Substitutions in a minibinder against a methyl-accepting chemotaxis protein

The target was a methyl-accepting chemotaxis protein from Enterobacteriaceae, possibly a single domain of it.

Target sequence: RGTIATITDMSNEIASTADVIRRLEGDSGRIGKVLEVIRGIADQTNLLALNAAIEAARAGDAGRGFAVVADEVRTLAQRTQQSTALIEELIGNLQKGALHASSL

Starting binder sequence: MFEEILKRAVRRIGRRFYRLAGSPEERRFIERAIERAEEYVENNPDVWDEIDGIENEELKEQLLELLAGAIVLENILLEIAERRRRRRRRRR

The two are predicted to dock like this:
């Protein structure tokens, strides 16, 4: 009664956990590819926006409106870099956990 | 379908910059950047196909926001660079 039912419940939980981990592994691969694209764009944007903001500010009044936009672009690019790094760290931890569980 | 979801995110994020613009010229500039960003989405299906395949809906949403933001930022920068080239050619 209790022993057989308990073993069956544990077997079902293990199979369900393996399915969840396999899905996390698939998701982490896809997320990693997308993050590489996002980071590449953010790195380019941050560097070029800094240069654009400097040149717009040096243009005086004619460049003032675009300097404000360029500064906002740089700020958001820096936030994108930070968010991407945090998500990459979380995905790396998930991948470690998924590999460990799959090897059990 | 996910293409349309990503385009809507691009437009929504781009309108933040539209509201920062203080003149009709700056607003037209942002409108062109958004159009270019939508074109990027249409021309790069591999990227949004990867997000569409993600099962975790919270991560999918976060990645959609990050990707849409990145696309908008790059296309604003491209429009700034194009505007600077036109101004240099017209100056004497």
């Amino acid at each position: 009664r209790g022993t057989i039912a308990t073993i069956t419940d544990m077997s079902n939980e293990i199979a369900s956990t393996a399915d969840v981990i396999r899905r996390l592994e698939g998701d982490s691969g896809r997320i990693g590819k997308v993050l590489e694209v996002i980071r590449g764009i953010a790195d380019q944007t941050n560097l070029l926006a800094l240069n654009a903001a400097i040149e717009a500010a040096r243009a005086g009044d004619a460049g003032r409106g675009f300097a404000v936009v360029a500064d906002e672009v740089r700020t958001l690019a820096q936030r994108t870099q930070q968010s991407t790094a945090l998500i990459e760290e979380l995905i790396g931890n998930l991948q470690k956990g998924a590999l460990h569980a799959s090897s059990l | 379908m996910f293409e349309e979801i990503l385009k809507r995110a691009v437009r929504r994020i781009g309108r933040r910059f539209y509201r920062l613009a203080g003149s009709p010229e700056e607003r037209r500039f942002i409108e062109r950047a958004i159009e270019r960003a939508e074109e990027y989405v249409e021309n790069n299906p591999d990227v949004w196909d990867e997000i569409d395949g993600i099962e975790n809906e919270e991560l999918k949403e976060q990645l959609l926001e990050l990707l849409a933001g990145a696309i908008v930022l790059e296309n604003i920068l491209l429009e700034i660079a194009e505007r600077r080239r036109r101004r240099r050619r017209r100056r004497r």

Every structure and binding outcome described here was predicted by computation, and none was measured.

The first step made the binder substitutions I80M and R83E in helix 4, and predicted binding was about the same. I80 had only grazed target A52, whereas M80 lay against target F66, V69 and A70. E83 gave up most of the arginine's contact with F66. The gain and loss may have cancelled, and the starting sequence remained the working design.

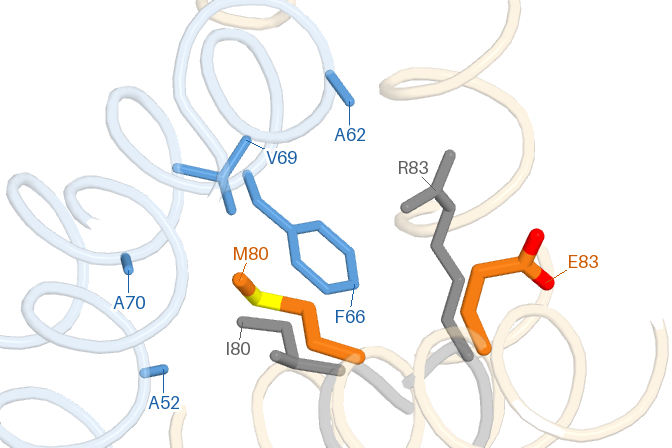
I80M and R83E near target F66, V69 and A70, with old side chains in gray, new ones in orange and target residues in blue. Here and below, any dashes link polar atoms that lie close in one sampled model; the text follows the consensus of the predictions, so the two can differ.

Step 2 combined R16I in helix 1 with I54F and E55Q in the loop before helix 4. Predicted binding was weaker. R16 had made little contact, but I54 had rested on target D27, R30 and I31, and binder E55 had formed a salt bridge with target R23. The variant could not be placed reliably, so disruption of the loop was only a plausible cause. It was set aside.

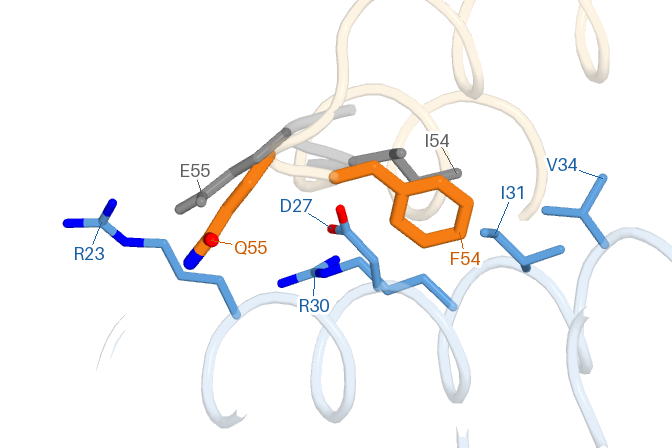
I54F and E55Q laid onto the earlier design's pose, near target R23, D27, R30 and I31.

With E55D in the loop and E74Q in helix 4, step 3 left predicted binding roughly unchanged. Binder E55 had paired with target R23, and E74 had leaned on target I41. Aspartate preserved the negative charge and glutamine the approximate shape, but the variant's pose was too uncertain to show whether either contact survived. Neither substitution was kept.

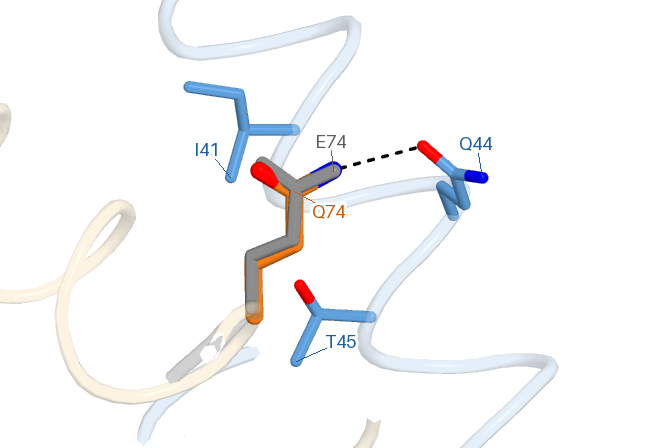
E74Q beside target I41, Q44 and T45.

Step 4 introduced R84M alone, in helix 4, and predicted binding became stronger. The arginine had formed a salt bridge with target E55. Methionine still touched that residue and also reached target F66, while binder R88 took over the salt bridge and binder L66 gained contact with target T80. A flexible nonpolar chain probably suited the aromatic ring, especially with another arginine available to pair with the acid. This became the working design.

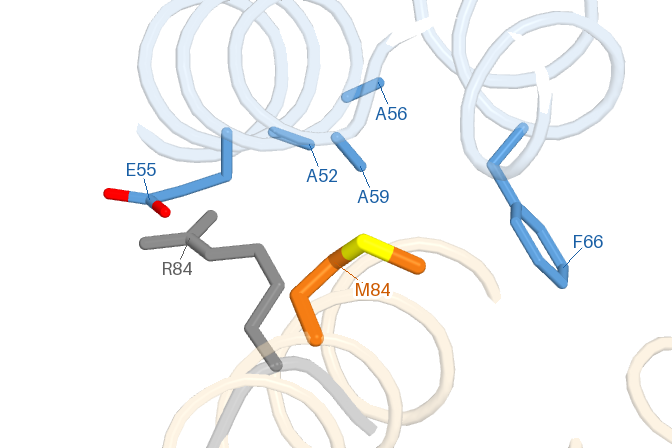
R84M with target A52, E55 and F66.

Step 5 brought F2I in helix 1 together with E74H and I80L in helix 4, giving stronger predicted binding. Position 2 had no consistent target contact in either form. H74 stayed against target I41 but hydrogen-bonded to target T45, where the glutamate had bonded to Q44. L80 kept target F66 and exchanged V69 for A70. Elsewhere, binder Y40 met target I41, although M84 lost target F66 and binder E55 came close to the like-charged target D27. No single substitution could be credited, and all three were carried forward.

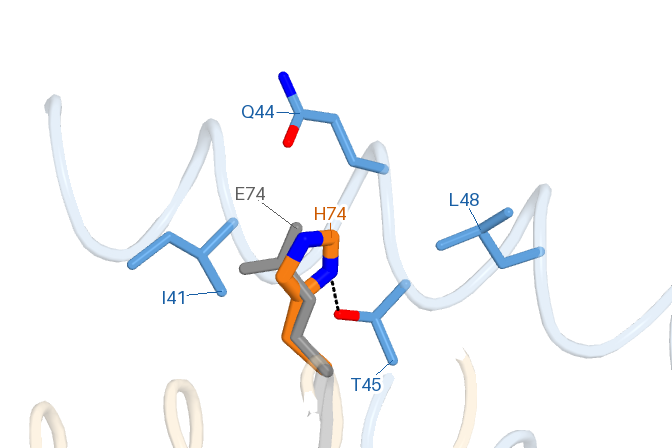
E74H among target I41, Q44, T45 and L48.

E26W in helix 2, with H74L and R88Y in helix 4, made little difference to predicted binding in step 6. Position 26 shifted from target F66 to V69, and binder F29 also lost F66. L74 gave up the hydrogen bond to target T45 but lay against I41 and Q44, while Y88 only brushed target E55 in place of the salt bridge. Both polar interactions therefore seemed dispensable, at least in this combination. The working design stayed as it was.

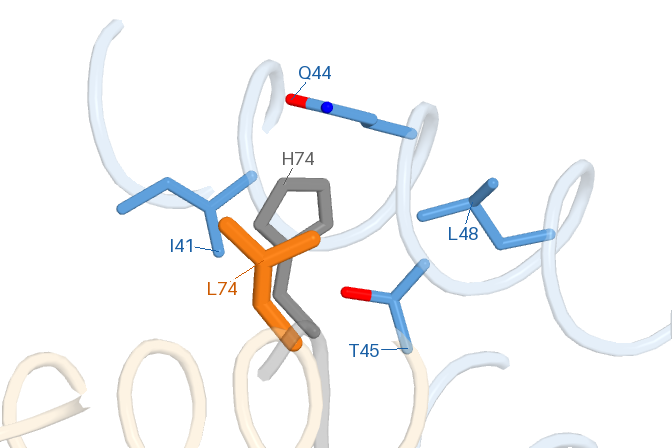
H74L next to target I41, Q44 and T45.

Step 7 paired F17S in helix 1 with E55K in the loop, and predicted binding weakened. The small serine lost the phenylalanine's contact with target L76. K55 retained the backbone hydrogen bond to target D27, but put a positive charge beside target R23, where there had been a salt bridge. Either loss could have been responsible, and the pair was dropped.

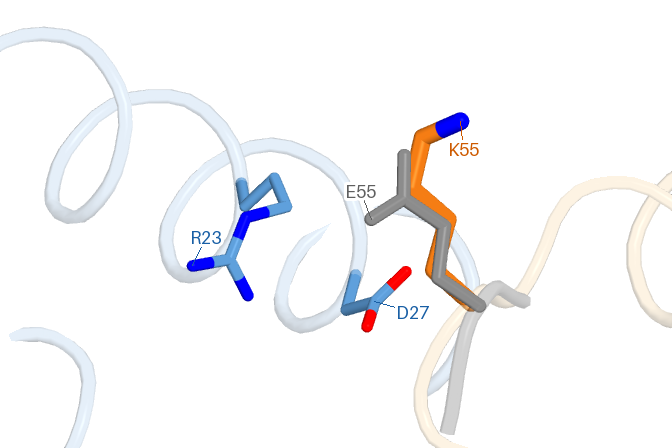
E55K with target R23 and D27.

In step 8, L80R and R83N in helix 4 led to weaker predicted binding. L80 had sat on target F66 and A70. R80 touched A52 and F66 and formed a salt bridge with target E55, while N83 lost the contact R83 had made with F66. Binder L77 also came away from target A70. Despite new packing by binder F17 and I76, a charge in this largely nonpolar patch may have been costly, as may the shorter side chain at 83. Both substitutions were discarded.

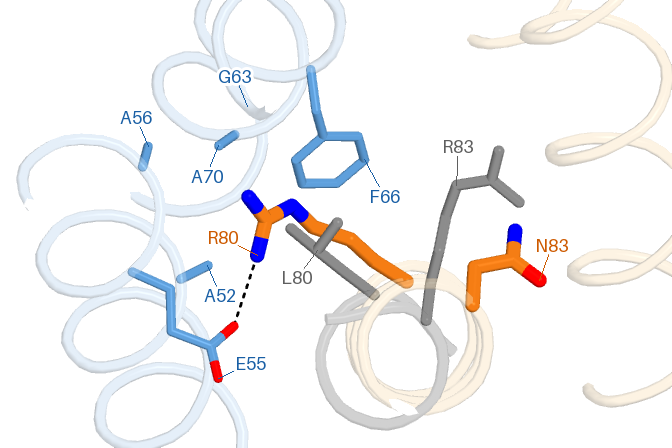
L80R and R83N near target A52, E55, F66 and A70.

Step 9 tried E50Y in helix 3 with L63A and L67M in helix 4. The variant was predicted to bind more weakly and was not kept. Y50 still touched target K33 but could not form the glutamate's salt bridge. L63 had covered target I31 and L35, whereas alanine only skimmed I31 and V34. M67 added target V37 to the existing contact with I38, apparently too little to offset the lost charge pair and nonpolar bulk.

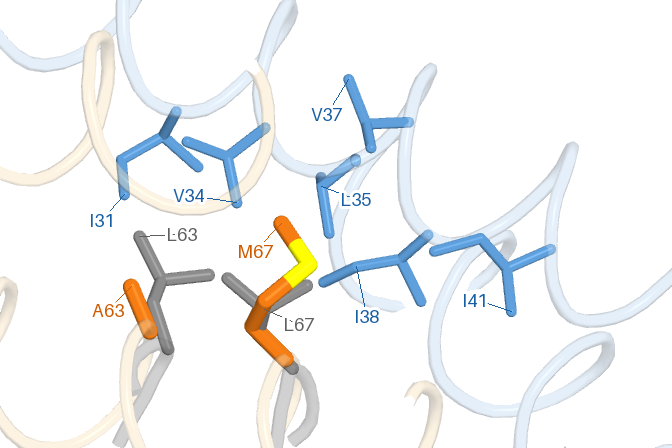
L67M and L63A opposite target I31, V34, L35, V37 and I38.

After E26F in helix 2 and H74N and N75Q in helix 4, predicted binding in step 10 was much as before. Like tryptophan earlier, F26 met target V69 instead of F66, and binder F29 again lost F66. N74 remained on target I41 and hydrogen-bonded to Q44 and T45, suggesting that a smaller polar residue could stand in for histidine. Position 75 made no lasting contact either way. The working design was retained.

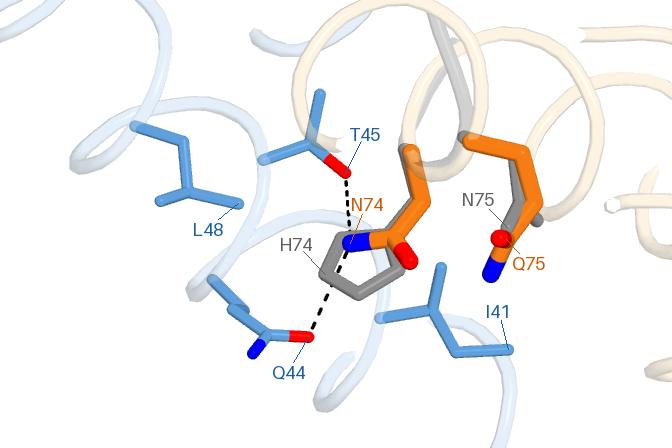
H74N and N75Q beside target I41, Q44 and T45.

Step 11 combined Y40M in helix 2 with H74L and R87W in helix 4, and predicted binding was much weaker. M40 lost the tyrosine's contact with target I41, and L74 again lacked the hydrogen bond to target T45. W87 lay on target A59 and A62 without the arginine's hydrogen bond to the A62 backbone. Because H74L had been tolerated in step 6, the other two substitutions, or the double change around I41, were likelier causes. None was carried forward.

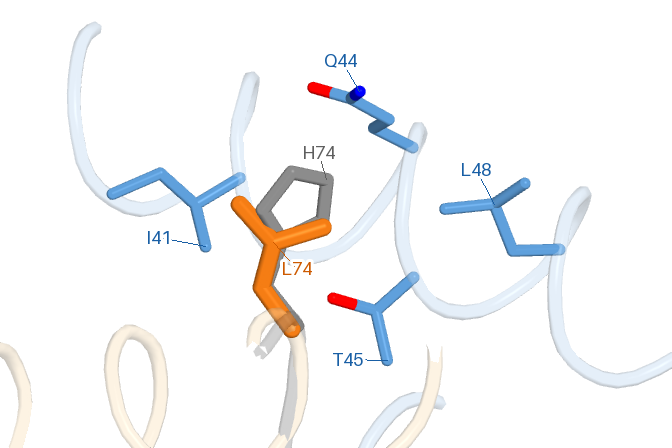
H74L with target I41, Q44, T45 and L48.

L20Y in helix 1 and G53D in helix 3 gave weaker predicted binding in step 12. Tyrosine kept little of the leucine's contact with target E72. D53 pressed against target R30, which glycine had scarcely reached, but formed no salt bridge. A poorly fitting ring or the loss of glycine's flexibility beside the loop might have mattered, though the contacts did not settle this. The variant was set aside.

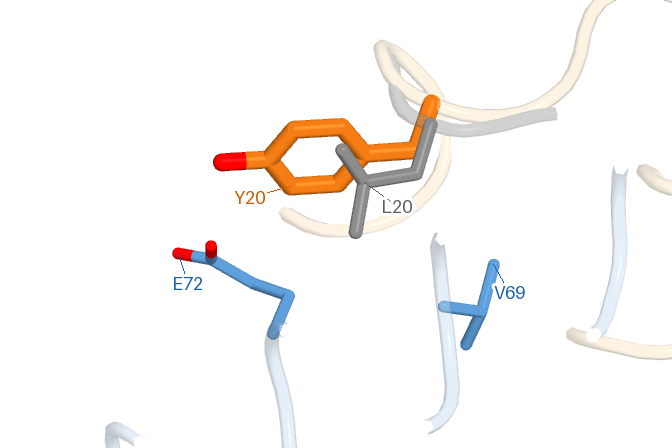
L20Y near target V69 and E72.

Step 13 made G53I in helix 3 and L63K in helix 4. Predicted binding was far weaker, and both were dropped. G53 had lain at the edge of target D27 and R30, and L63 against target I31 and L35. No dependable pose emerged for the variant. A charged lysine would be expected to suit that nonpolar surface badly, but crowding by isoleucine at 53 could also have contributed.

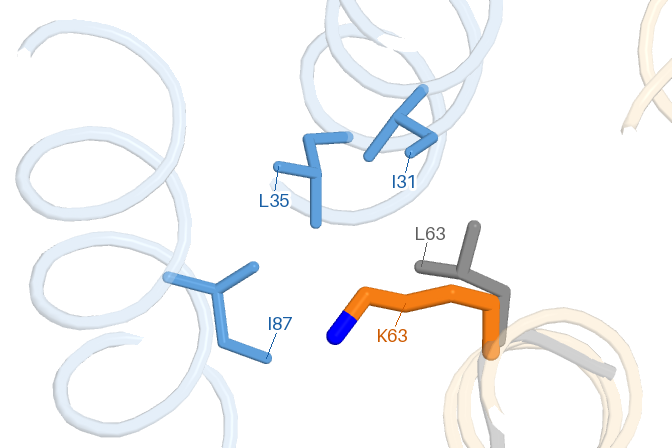
L63K laid onto the earlier design's pose, with target I31, L35 and I87.

The single loop substitution I54D, in step 14, made predicted binding much weaker. Isoleucine had nestled against target R30 and I31 in the working design. The new contacts could not be modelled with confidence, but the loss belonged to this substitution alone. It suggested that the site needed nonpolar packing, which an acid could not replace even with an arginine nearby. I54 was retained.

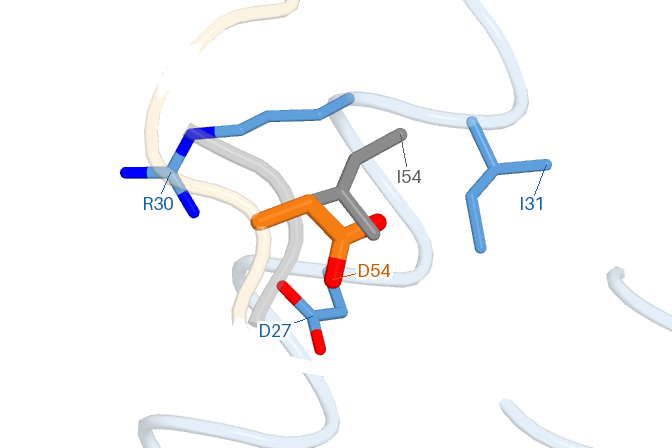
I54D laid onto the earlier design's pose, beside target D27, R30 and I31.

Step 15 paired E26M in helix 2 with L77I in helix 4, and predicted binding was much stronger. M26 kept contact with target F66 and added G65, unlike the aromatic residues that had shifted to V69. I77 held on to target L48, A49, A70 and V73 but left the polar T45, and binder R87 lost its hydrogen bond to target A62. Removing a charge beside F66 and refining the fit at 77 could both have helped, though these modest contact changes did not fully explain so large a gain. Both entered the working design.

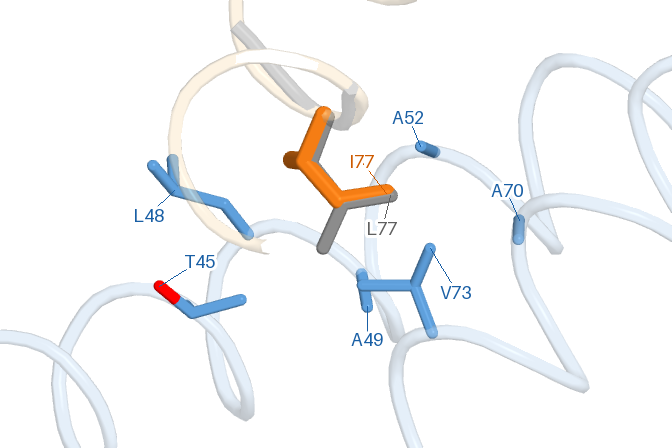
L77I among target T45, L48, A49, A70 and V73.

Step 16 placed I77D and R88E in helix 4, leaving predicted binding far weaker. D77 touched only target T45, abandoning the nonpolar cluster of L48, A49, A70 and V73. E88 lost the salt bridge to target E55. Since that bridge had been lost harmlessly in step 6, the charge at 77 was the likelier cause, although repulsion between E88 and the target's acid may have added to it. Neither was kept.

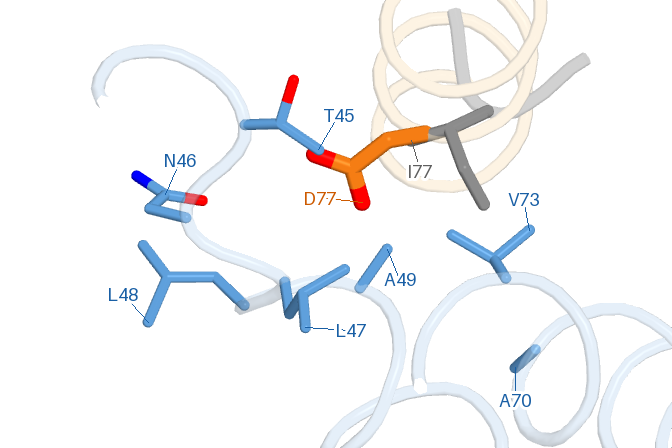
I77D with target T45, L48, A49, A70 and V73.

The best design overall was the one from step 15, carrying F2I, E26M, E74H, L77I, I80L and R84M. Its predicted binding was much stronger than that of the starting design, and its interface was modelled with confidence.

Final binder sequence: MIEEILKRAVRRIGRRFYRLAGSPEMRRFIERAIERAEEYVENNPDVWDEIDGIENEELKEQLLELLAGAIVLHNIILELAERMRRRRRRRR

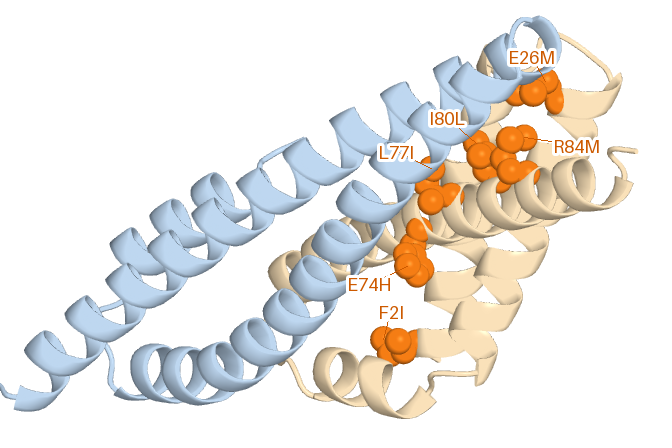
The whole final complex, with the target in pale blue, the binder in pale orange and side chains that differ from the start as orange spheres.

Taken together, the predictions favored a largely nonpolar face along binder helix 4: L63 on target I31, L66 and L67 on target I38, and an aliphatic residue at 77 among target L48, A49, A70 and V73. They also favored surrounding target F66 with binder M26, L80 and M84, alongside F29 and R83, though of the retained substitutions only R84M was tested alone. Binder position 74 accepted several side chains, with histidine touching target I41 and hydrogen-bonding to T45 in the best design.

In and near the binder's loop, the predictions favored isoleucine at 54 and acids at 50 and 55, facing the target's basic R30, K33 and R23. The clearest thing to avoid was an acid at 54. Charges at binder positions 63, 77 and 80, small residues at 17 and 63, replacement of G53 or Y40, and loss of the acid at 50 or 55 all accompanied weaker predicted binding too, although each was tried only alongside other substitutions.